# Reviewing a minibinder against a Bacillus structural protein

The binder covers a surface made mostly of β-strands on its target, a structural protein from Bacillus. The target's N-terminal strand offers backbone hydrogen bonds, beside a stretch of aliphatic and aromatic side chains bordered by polar loops.

Target sequence, possibly one domain of the protein: MVVAIQNHNDYICGPNLIPQRKVEGKWVTIKTNSPNPLNPAEKKYDEFSIKESLGNKKGTYRFKVEVESYDKHGNHVETVGTFYTSEFYIK

Starting binder, 77 residues: SLSEEERHLLHIVPSPKPSGRPVFLSAALQFDDGEPSLHIVEYDGDRIRRRVIPLPPDVTREEIERIVEAERRRLVQ

The two are predicted to dock like this:
């Protein structure tokens, strides 16, 4: 899986991608992650194995995304937004 | 052409509106019966919009990135 993140804001912005799986009609967090701060206009690509990173389980997945902001010194300021990606299926 | 890892491509694009209010776009590549499509979710405060853009079978990563940038520009207008 390739995840591309691009910060179009004029402040340092760090999305935290939190993988979730749908279990018995409920969304369950698979693991904790940490934010990945990006400078203004910065773009980052992460490549990872779905099976190794999300577990070897068939199912319906999504990412919960918590977007953090930082000042020019790298100090955390606030969560500027929380949203969810579209669902995807792992066979 | 897309690599095996790129067949599960996810874009996350935090962006501001001209008002300074943050908006978010996610774009996920999916294959339904071998047919690629780009599943877009747009977050604008408390509003959510969902779109599905069908793609040609020979779509490239560069073409997907151009579509995502075009959708971002539309969102922030």
């Amino acid at each position: 899986m390739v995840v591309a993140i691009q910060n179009h804001n004029d402040y340092i912005c760090g999305p935290n991608l939190i993988p979730q799986r749908k279990v018995e009609g409920k969304w369950v967090t698979i693991k904790t992650n940490s934010p990945n701060p990006l400078n203004p206009a910065e773009k980052k690509y992460d490549e990872f194995s779905i099976k190794e990173s999300l577990g070897n389980k068939k199912g319906t997945y999504r990412f919960k995304v918590e977007v953090e902001s930082y000042d020019k010194h790298g100090n955390h300021v606030e969560t500027v937004g929380t949203f969810y990606t579209s669902e995807f299926y792992i066979k | 052409s897309l690599s095996e890892e790129e067949r599960h491509l996810l874009h996350i694009v935090p962006s501001p509106k001209p008002s300074g209010r943050p908006v978010f776009l996610s774009a996920a590549l999916q294959f339904d019966d071998g047919e690629p499509s780009l599943h877009i979710v747009e977050y604008d405060g408390d509003r959510i919009r969902r779109r599905v853009i069908p793609l040609p079978p020979d779509v490239t990563r560069e073409e997907i990135e151009r579509i995502v940038e075009a959708e971002r520009r539309r969102l922030v207008q």

The binder's first strand pairs with target V2, A4, Q6 and H8, while its second and third strands meet the region around target F83. All structures and changes in binding here come from computation, not measurement. Each round makes substitutions in the reference, the best binder so far.

## Round 1: L to F at position 9, I to A at position 12

In the first strand, binder L9 rests on target V2, and binder I12 on target L17, V65 and F83. The modelled interaction gets much weaker, and the reference stays. Both new residues only graze the target, and position 12 loses its backbone hydrogen bonds. Alanine is probably too small for this hydrophobic patch, though the phenylalanine may contribute.

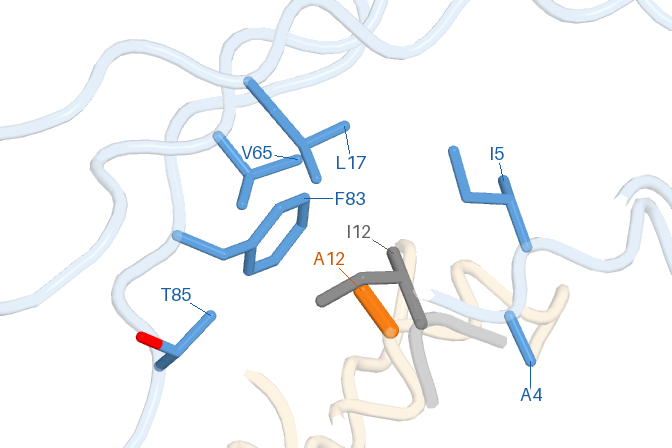
I to A at position 12, old side chain gray and new orange, with target L17, V65 and F83 in blue. Here and below, any dashes link polar atoms that lie close in one sampled model; the description keeps to bonds found in a majority of the models.

## Round 2: A to N at position 28, P to R at position 57

Binder A28, in the second strand, skims target S86, while binder P57 sits in a loop without lasting target contact. The pair strengthens the modelled interaction and is carried forward. Asparagine lightly touches target S86, E87 and F88, and arginine finds no steady partner. These contacts do not explain the gain.

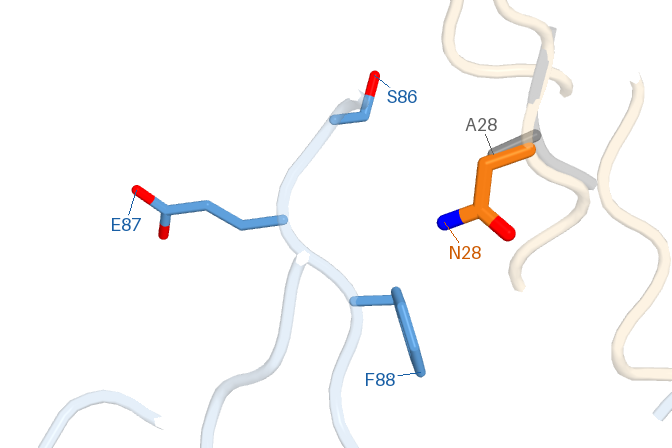
A to N at position 28, beside target S86, E87 and F88.

## Round 3: L to K at position 10, I to L at position 12

Binder L10 nestles among target M1, V3, F63 and T85, and binder I12 against target I5, L17 and V65. The modelled interaction becomes much weaker, so neither substitution is kept. The binder can no longer be placed reliably. Burying lysine's charge is a plausible cause, although leucine's different branching could also matter.

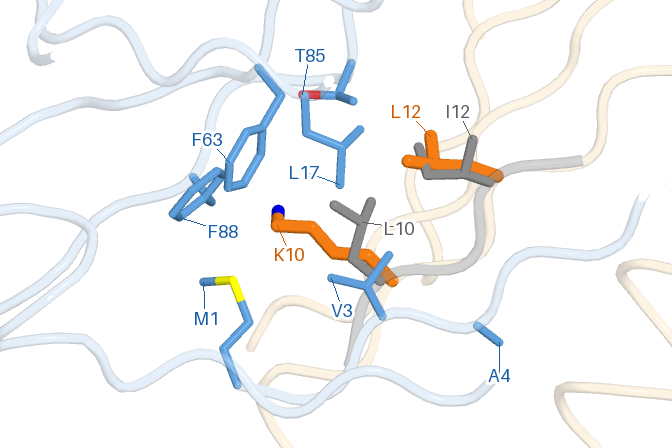
L to K at position 10 and I to L at position 12, with target V3, L17 and F63.

## Round 4: E to Q at position 5, L to F at position 10

Binder loop residue E5 touches target M1 and the similarly charged E47, while binder L10 occupies its hydrophobic pocket. The modelled interaction is about the same, and the reference stands. Glutamine hydrogen-bonds through its backbone to target M1 and V2, and phenylalanine trades target T85 for F88. The pocket seems to tolerate a nonpolar ring.

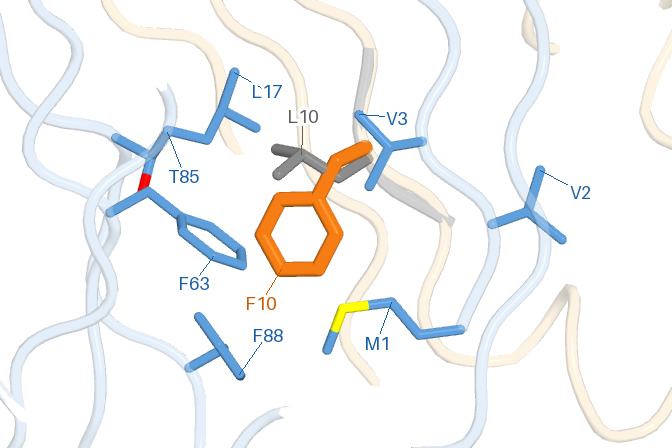
L to F at position 10, among target M1, V3, F63 and F88.

## Round 5: N to Y at position 28, Y to R at position 43

Binder N28 brushes target S86 to F88. In the third strand, binder Y43 lies against target F83 and Y84, hydrogen-bonding to the latter's backbone. A much weaker modelled interaction rules the pair out. The new tyrosine reaches target M1 and F88, but arginine exchanges the aromatic packing for a hydrogen bond to the target T82 backbone. That loss, with disrupted pairing at binder P14, may explain the decline.

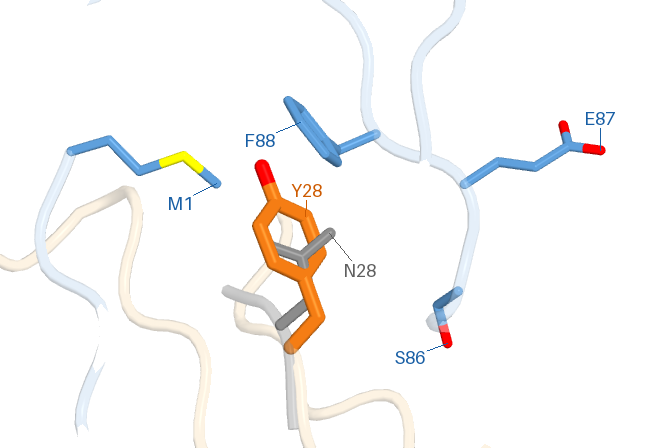
N to Y at position 28, near target M1 and F88.

## Round 6: P to L at position 14, R to S at position 51

Binder P14, in the first strand, touches target C13 and hydrogen-bonds to target H8 and N9. Binder R51, in the fourth, has no steady target contact. The modelled interaction gets stronger, making this the reference. Leucine adds contacts with target G14 and V67 and a backbone bond to target Q6. Its amide hydrogen, which proline lacks, probably extends the strand pairing, though serine's effect is not separated out.

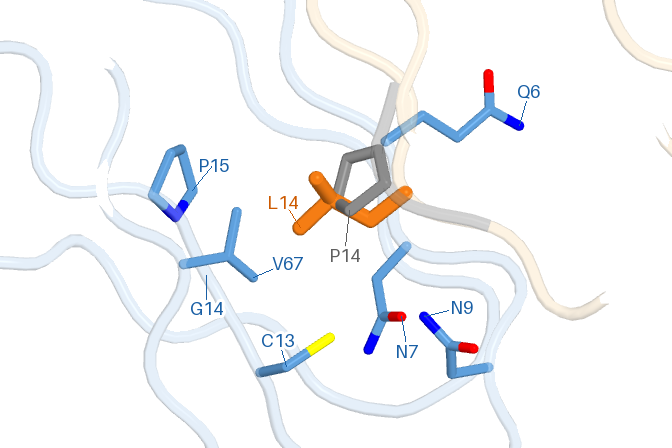
P to L at position 14, with target Q6, C13, G14 and V67.

## Round 7: L to V at position 9, L to T at position 10

Binder L9 covers target V2, and binder L10 reaches target V3 and F63. These substitutions weaken the modelled interaction and are dropped. Valine scarcely reaches its partner, while threonine keeps the backbone bonds but loses the packing. Strand pairing alone appears not to replace a filled pocket.

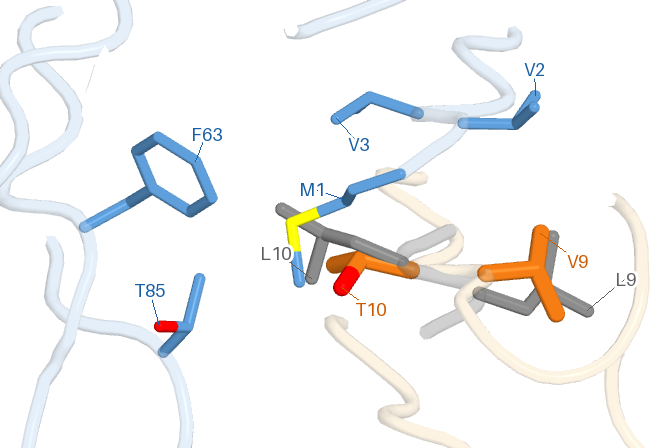
L to V at position 9 and L to T at position 10, with target V2, V3 and F63.

## Round 8: E to M at position 65, R to M at position 72

On the binder's helix, E65 forms a salt bridge with target K43 and a hydrogen bond with target Y45, while R72 leans on target H8. Little changes in the modelled interaction, so the reference remains. Both methionines make only glancing contact, suggesting that these polar interactions contribute little overall.

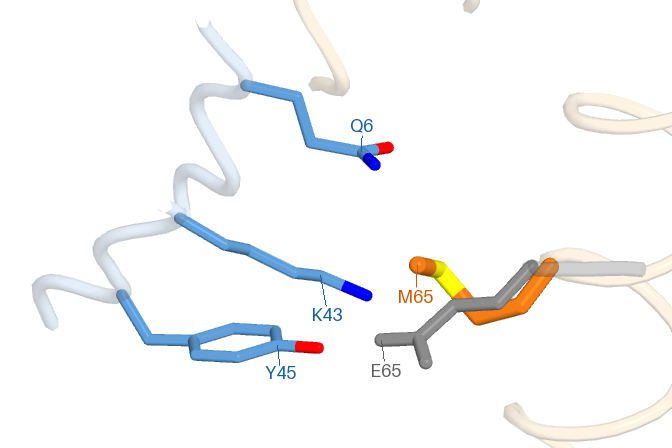
E to M at position 65, near target Q6, K43 and Y45.

## Round 9: S to N at position 15, Y to S at position 43

Binder S15 grazes target H8 and N9, and binder Y43 sits against target F83. The modelled interaction comes out weaker, and the pair is set aside. Both positions keep their partners, so the contacts give no clear reason. Serine may simply cover less of target F83.

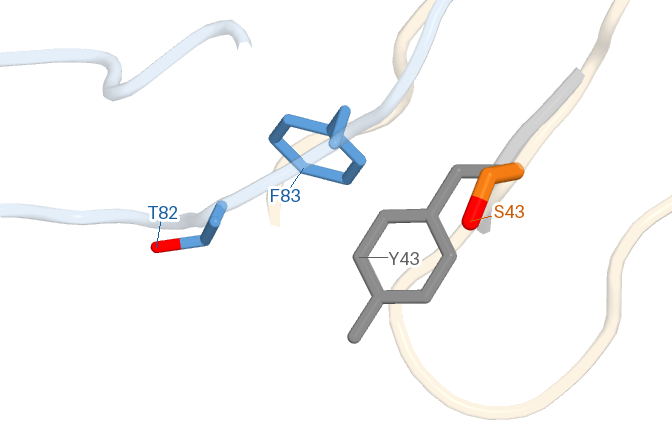
Y to S at position 43, beside target T82 and F83.

## Round 10: S to Q at position 26, V to D at position 41

From neighboring strands, binder S26 contacts target F83 and T85, and binder V41 target T85 and S86. The modelled interaction holds roughly steady, leaving the reference in place. Glutamine keeps both partners, whereas aspartate only skims target Y84 and S86. This edge seems tolerant of polar groups.

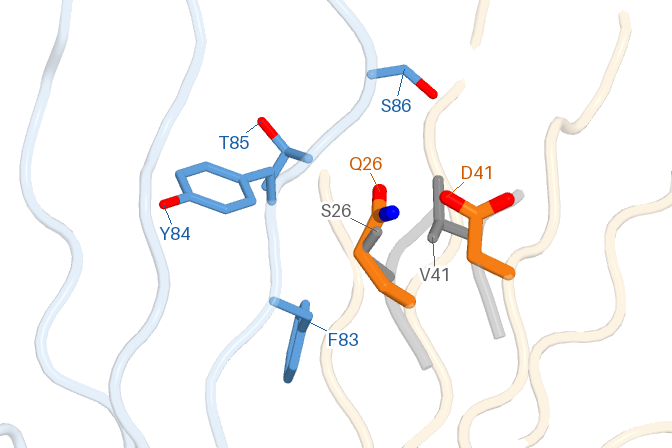
S to Q at position 26 and V to D at position 41, along target F83 to S86.

## Round 11: H to F at position 11, L to F at position 25

Binder H11 rests on target A4, and binder L25 hardly reaches target F83. There is no clear change in the modelled interaction, and neither substitution is kept. Each phenylalanine repeats its predecessor's contact, apparently finding little extra surface to bury.

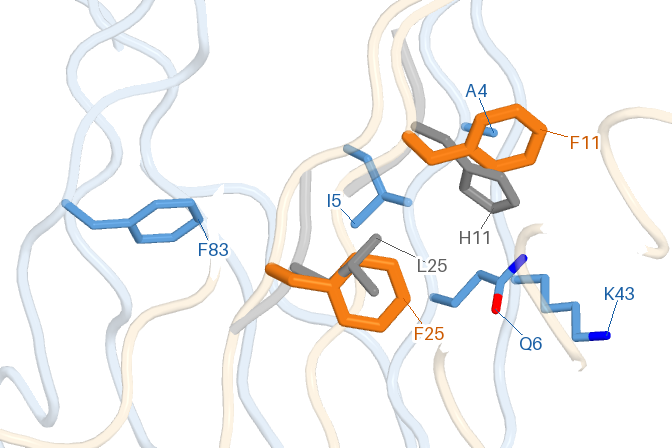
H to F at position 11 and L to F at position 25, with target A4 and F83.

## Round 12: L to P at position 14, N to A at position 28

Both substitutions restore starting residues. Binder L14 pairs with target Q6 and H8, while binder N28 brushes target S86 to F88. The modelled interaction weakens, so the reference stays. Proline loses the bond to target Q6 and the packing against target G14 and V67, and alanine grazes only target S86. The losses at position 14 are the likelier cause, though not an isolated one.

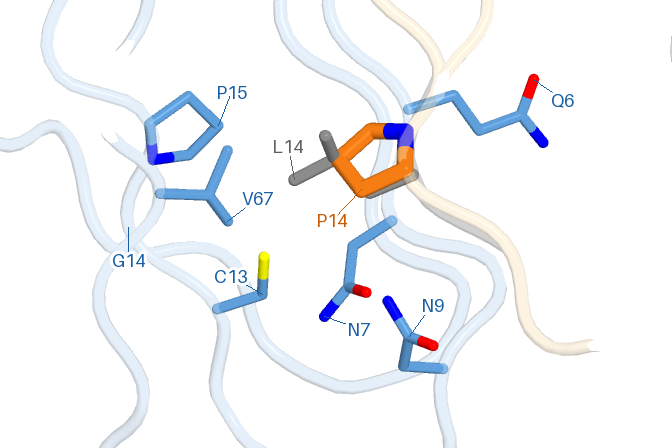
L to P at position 14, with target Q6, C13, G14 and V67.

## Round 13: L to Y at position 10, L to K at position 25

Binder L10 fills the pocket at target F63, and binder L25 lies at the fringe of target F83. The result is a much weaker modelled interaction, and both are discarded. Tyrosine keeps leucine's contacts and adds target F88, while lysine stays marginal, so contacts do not explain the drop. A buried hydroxyl, or lysine disturbing the binder's fold, might.

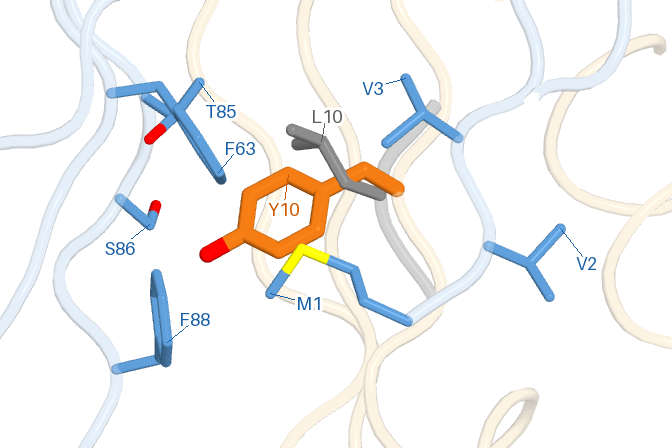
L to Y at position 10, among target V3, F63, T85 and F88.

## Round 14: E to R at position 5, H to F at position 11

Binder E5 touches target M1 and pairs with target V2, while binder H11 covers target A4. Together the substitutions make the modelled interaction stronger and enter the reference. Arginine lightly touches target M1, V2, E47 and F48, and phenylalanine stays on target A4. Relieving repulsion near target E47 may help. However, neither removing that charge in round 4 nor adding this phenylalanine in round 11 brought a gain, so credit stays with the pair.

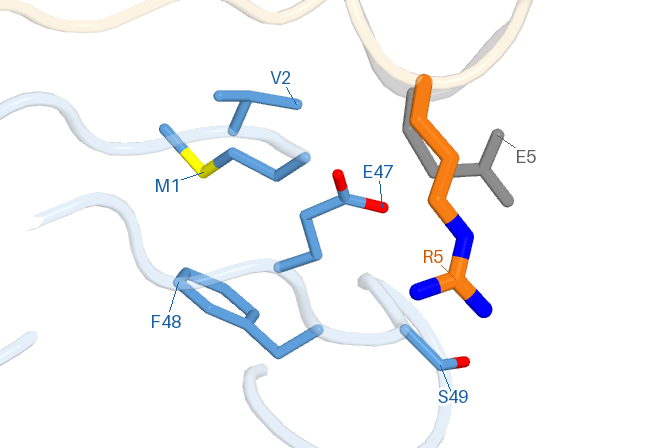
E to R at position 5, near target M1, V2, E47 and F48.

## Round 15: I to S at position 12, F to Y at position 24

Binder I12 contacts target I5, P15, L17, V65 and F83. In the second strand, binder F24 spans target V67, V80, G81 and F83. The modelled interaction gets weaker, and the reference is retained. Serine keeps only the backbone bonds, and tyrosine settles on target V65 and F83. Reduced hydrophobic packing at either position could be responsible.

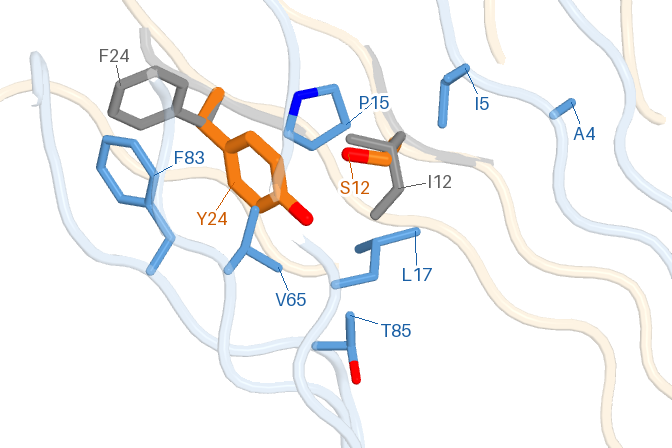
I to S at position 12 and F to Y at position 24, with target L17, V65 and F83.

## Round 16: R to Q at position 5, F to L at position 11

Binder R5 lies loosely by target E47, and binder F11 on target A4. With the modelled interaction essentially unchanged, the reference stands. Glutamine makes a backbone bond to target V2, and leucine just grazes target A4. Neither the positive charge nor the ring appears essential.

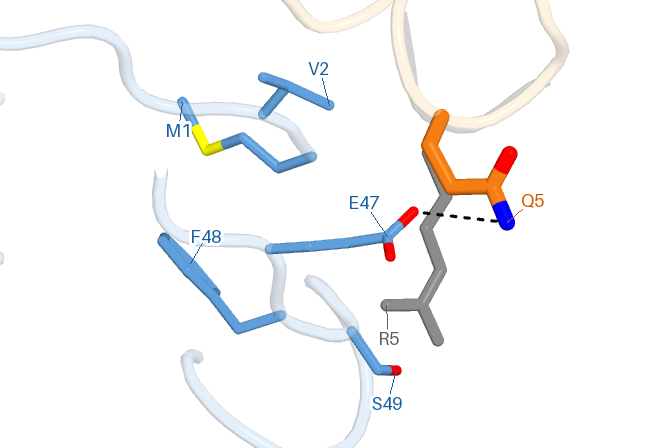
R to Q at position 5, near target V2 and E47.

## Round 17: H to N at position 8, Q to R at position 30

The binder's own H8, in a loop, touches target M1 and I50 and pairs with target V2. Binder Q30 hydrogen-bonds to the target E87 backbone. The modelled interaction stays about level, and the pair is not adopted. Asparagine preserves histidine's contacts, while arginine lies against target Y89, perhaps offsetting the lost bond.

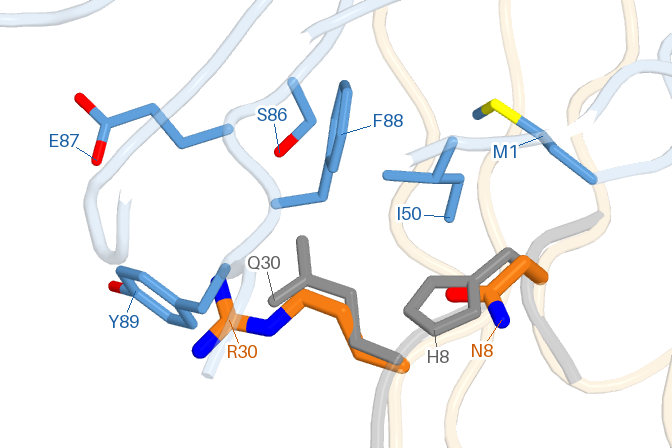
H to N at position 8 and Q to R at position 30, with target M1, I50, E87 and Y89.

## Round 18: R to H at position 5, F to P at position 24

Binder R5 skims the target's N-terminus, and binder F24 covers the patch around target V67 and F83. The modelled interaction turns weaker, so neither is kept. Histidine gains backbone bonds to target M1 and V2, but proline retains only target F83. Proline probably sacrifices packing and may distort its strand.

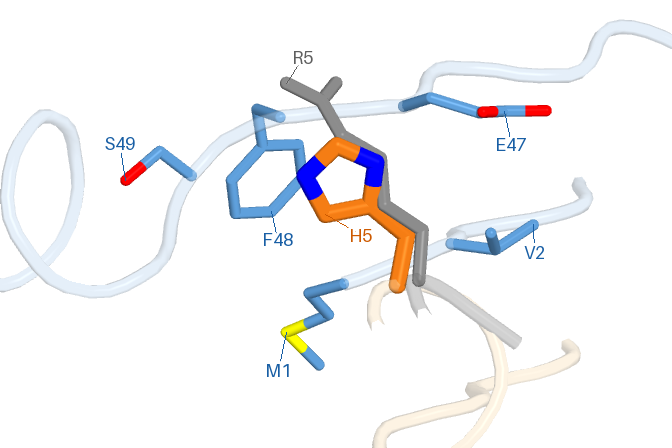
R to H at position 5, beside target M1, V2 and E47.

## Round 19: H to W at position 8, F to M at position 24

Binder H8 meets target M1 and I50, and binder F24 meets target V67, V80, G81 and F83. This pair weakens the modelled interaction and is dropped. Tryptophan adds target F88 and I90, while methionine holds only target F83. Losing the phenyl ring is a likely cost, though tryptophan's bulk may also matter.

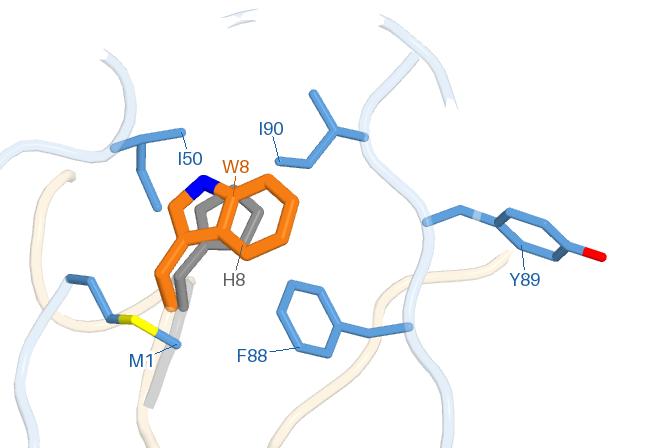
H to W at position 8, among target M1, I50, F88 and I90.

## The final design

The best design is the reference from round 14: SLSERERHLLFIVLSPKPSGRPVFLSANLQFDDGEPSLHIVEYDGDRIRRSVIPLPRDVTREEIERIVEAERRRLVQ

It carries the new residues R5, F11, L14, N28, S51 and R57. Its modelled interaction is much stronger than the starting binder's, and its interface is predicted with confidence.

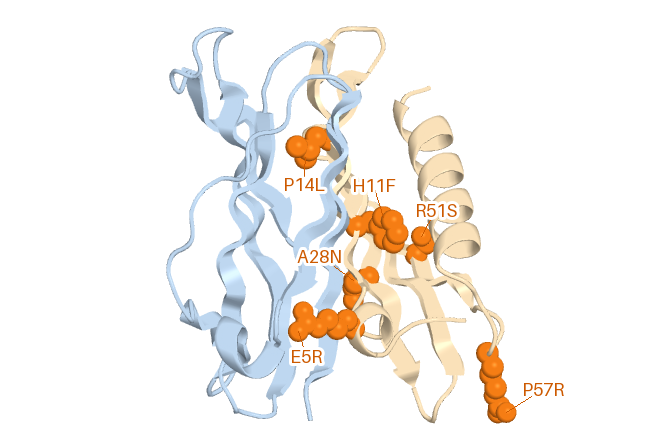
The final complex, with the target pale blue, the binder pale orange and side chains that differ from the start as orange spheres.

## What this target wants

The predictions favor a binder strand paired along target V2 to H8, with nonpolar side chains at binder positions 10, 12 and 14. Leucine suits position 10, by target V3 and F63, and phenylalanine seems tolerated. Isoleucine suits position 12, by target L17 and V65. At position 14, leucine supplies both packing and a backbone donor. Around target F83, the predictions favor the rings of binder F24 and Y43. Binder positions 26, 30, 41, 65 and 72 look more permissive, and position 5 accepts arginine or glutamine near target E47.

Because substitutions come in pairs, these preferences are inferences. The predictions argue against polar or charged groups at binder position 10, small residues at 12, proline at 14, tyrosine, proline or methionine at 24, and losing the ring at 43.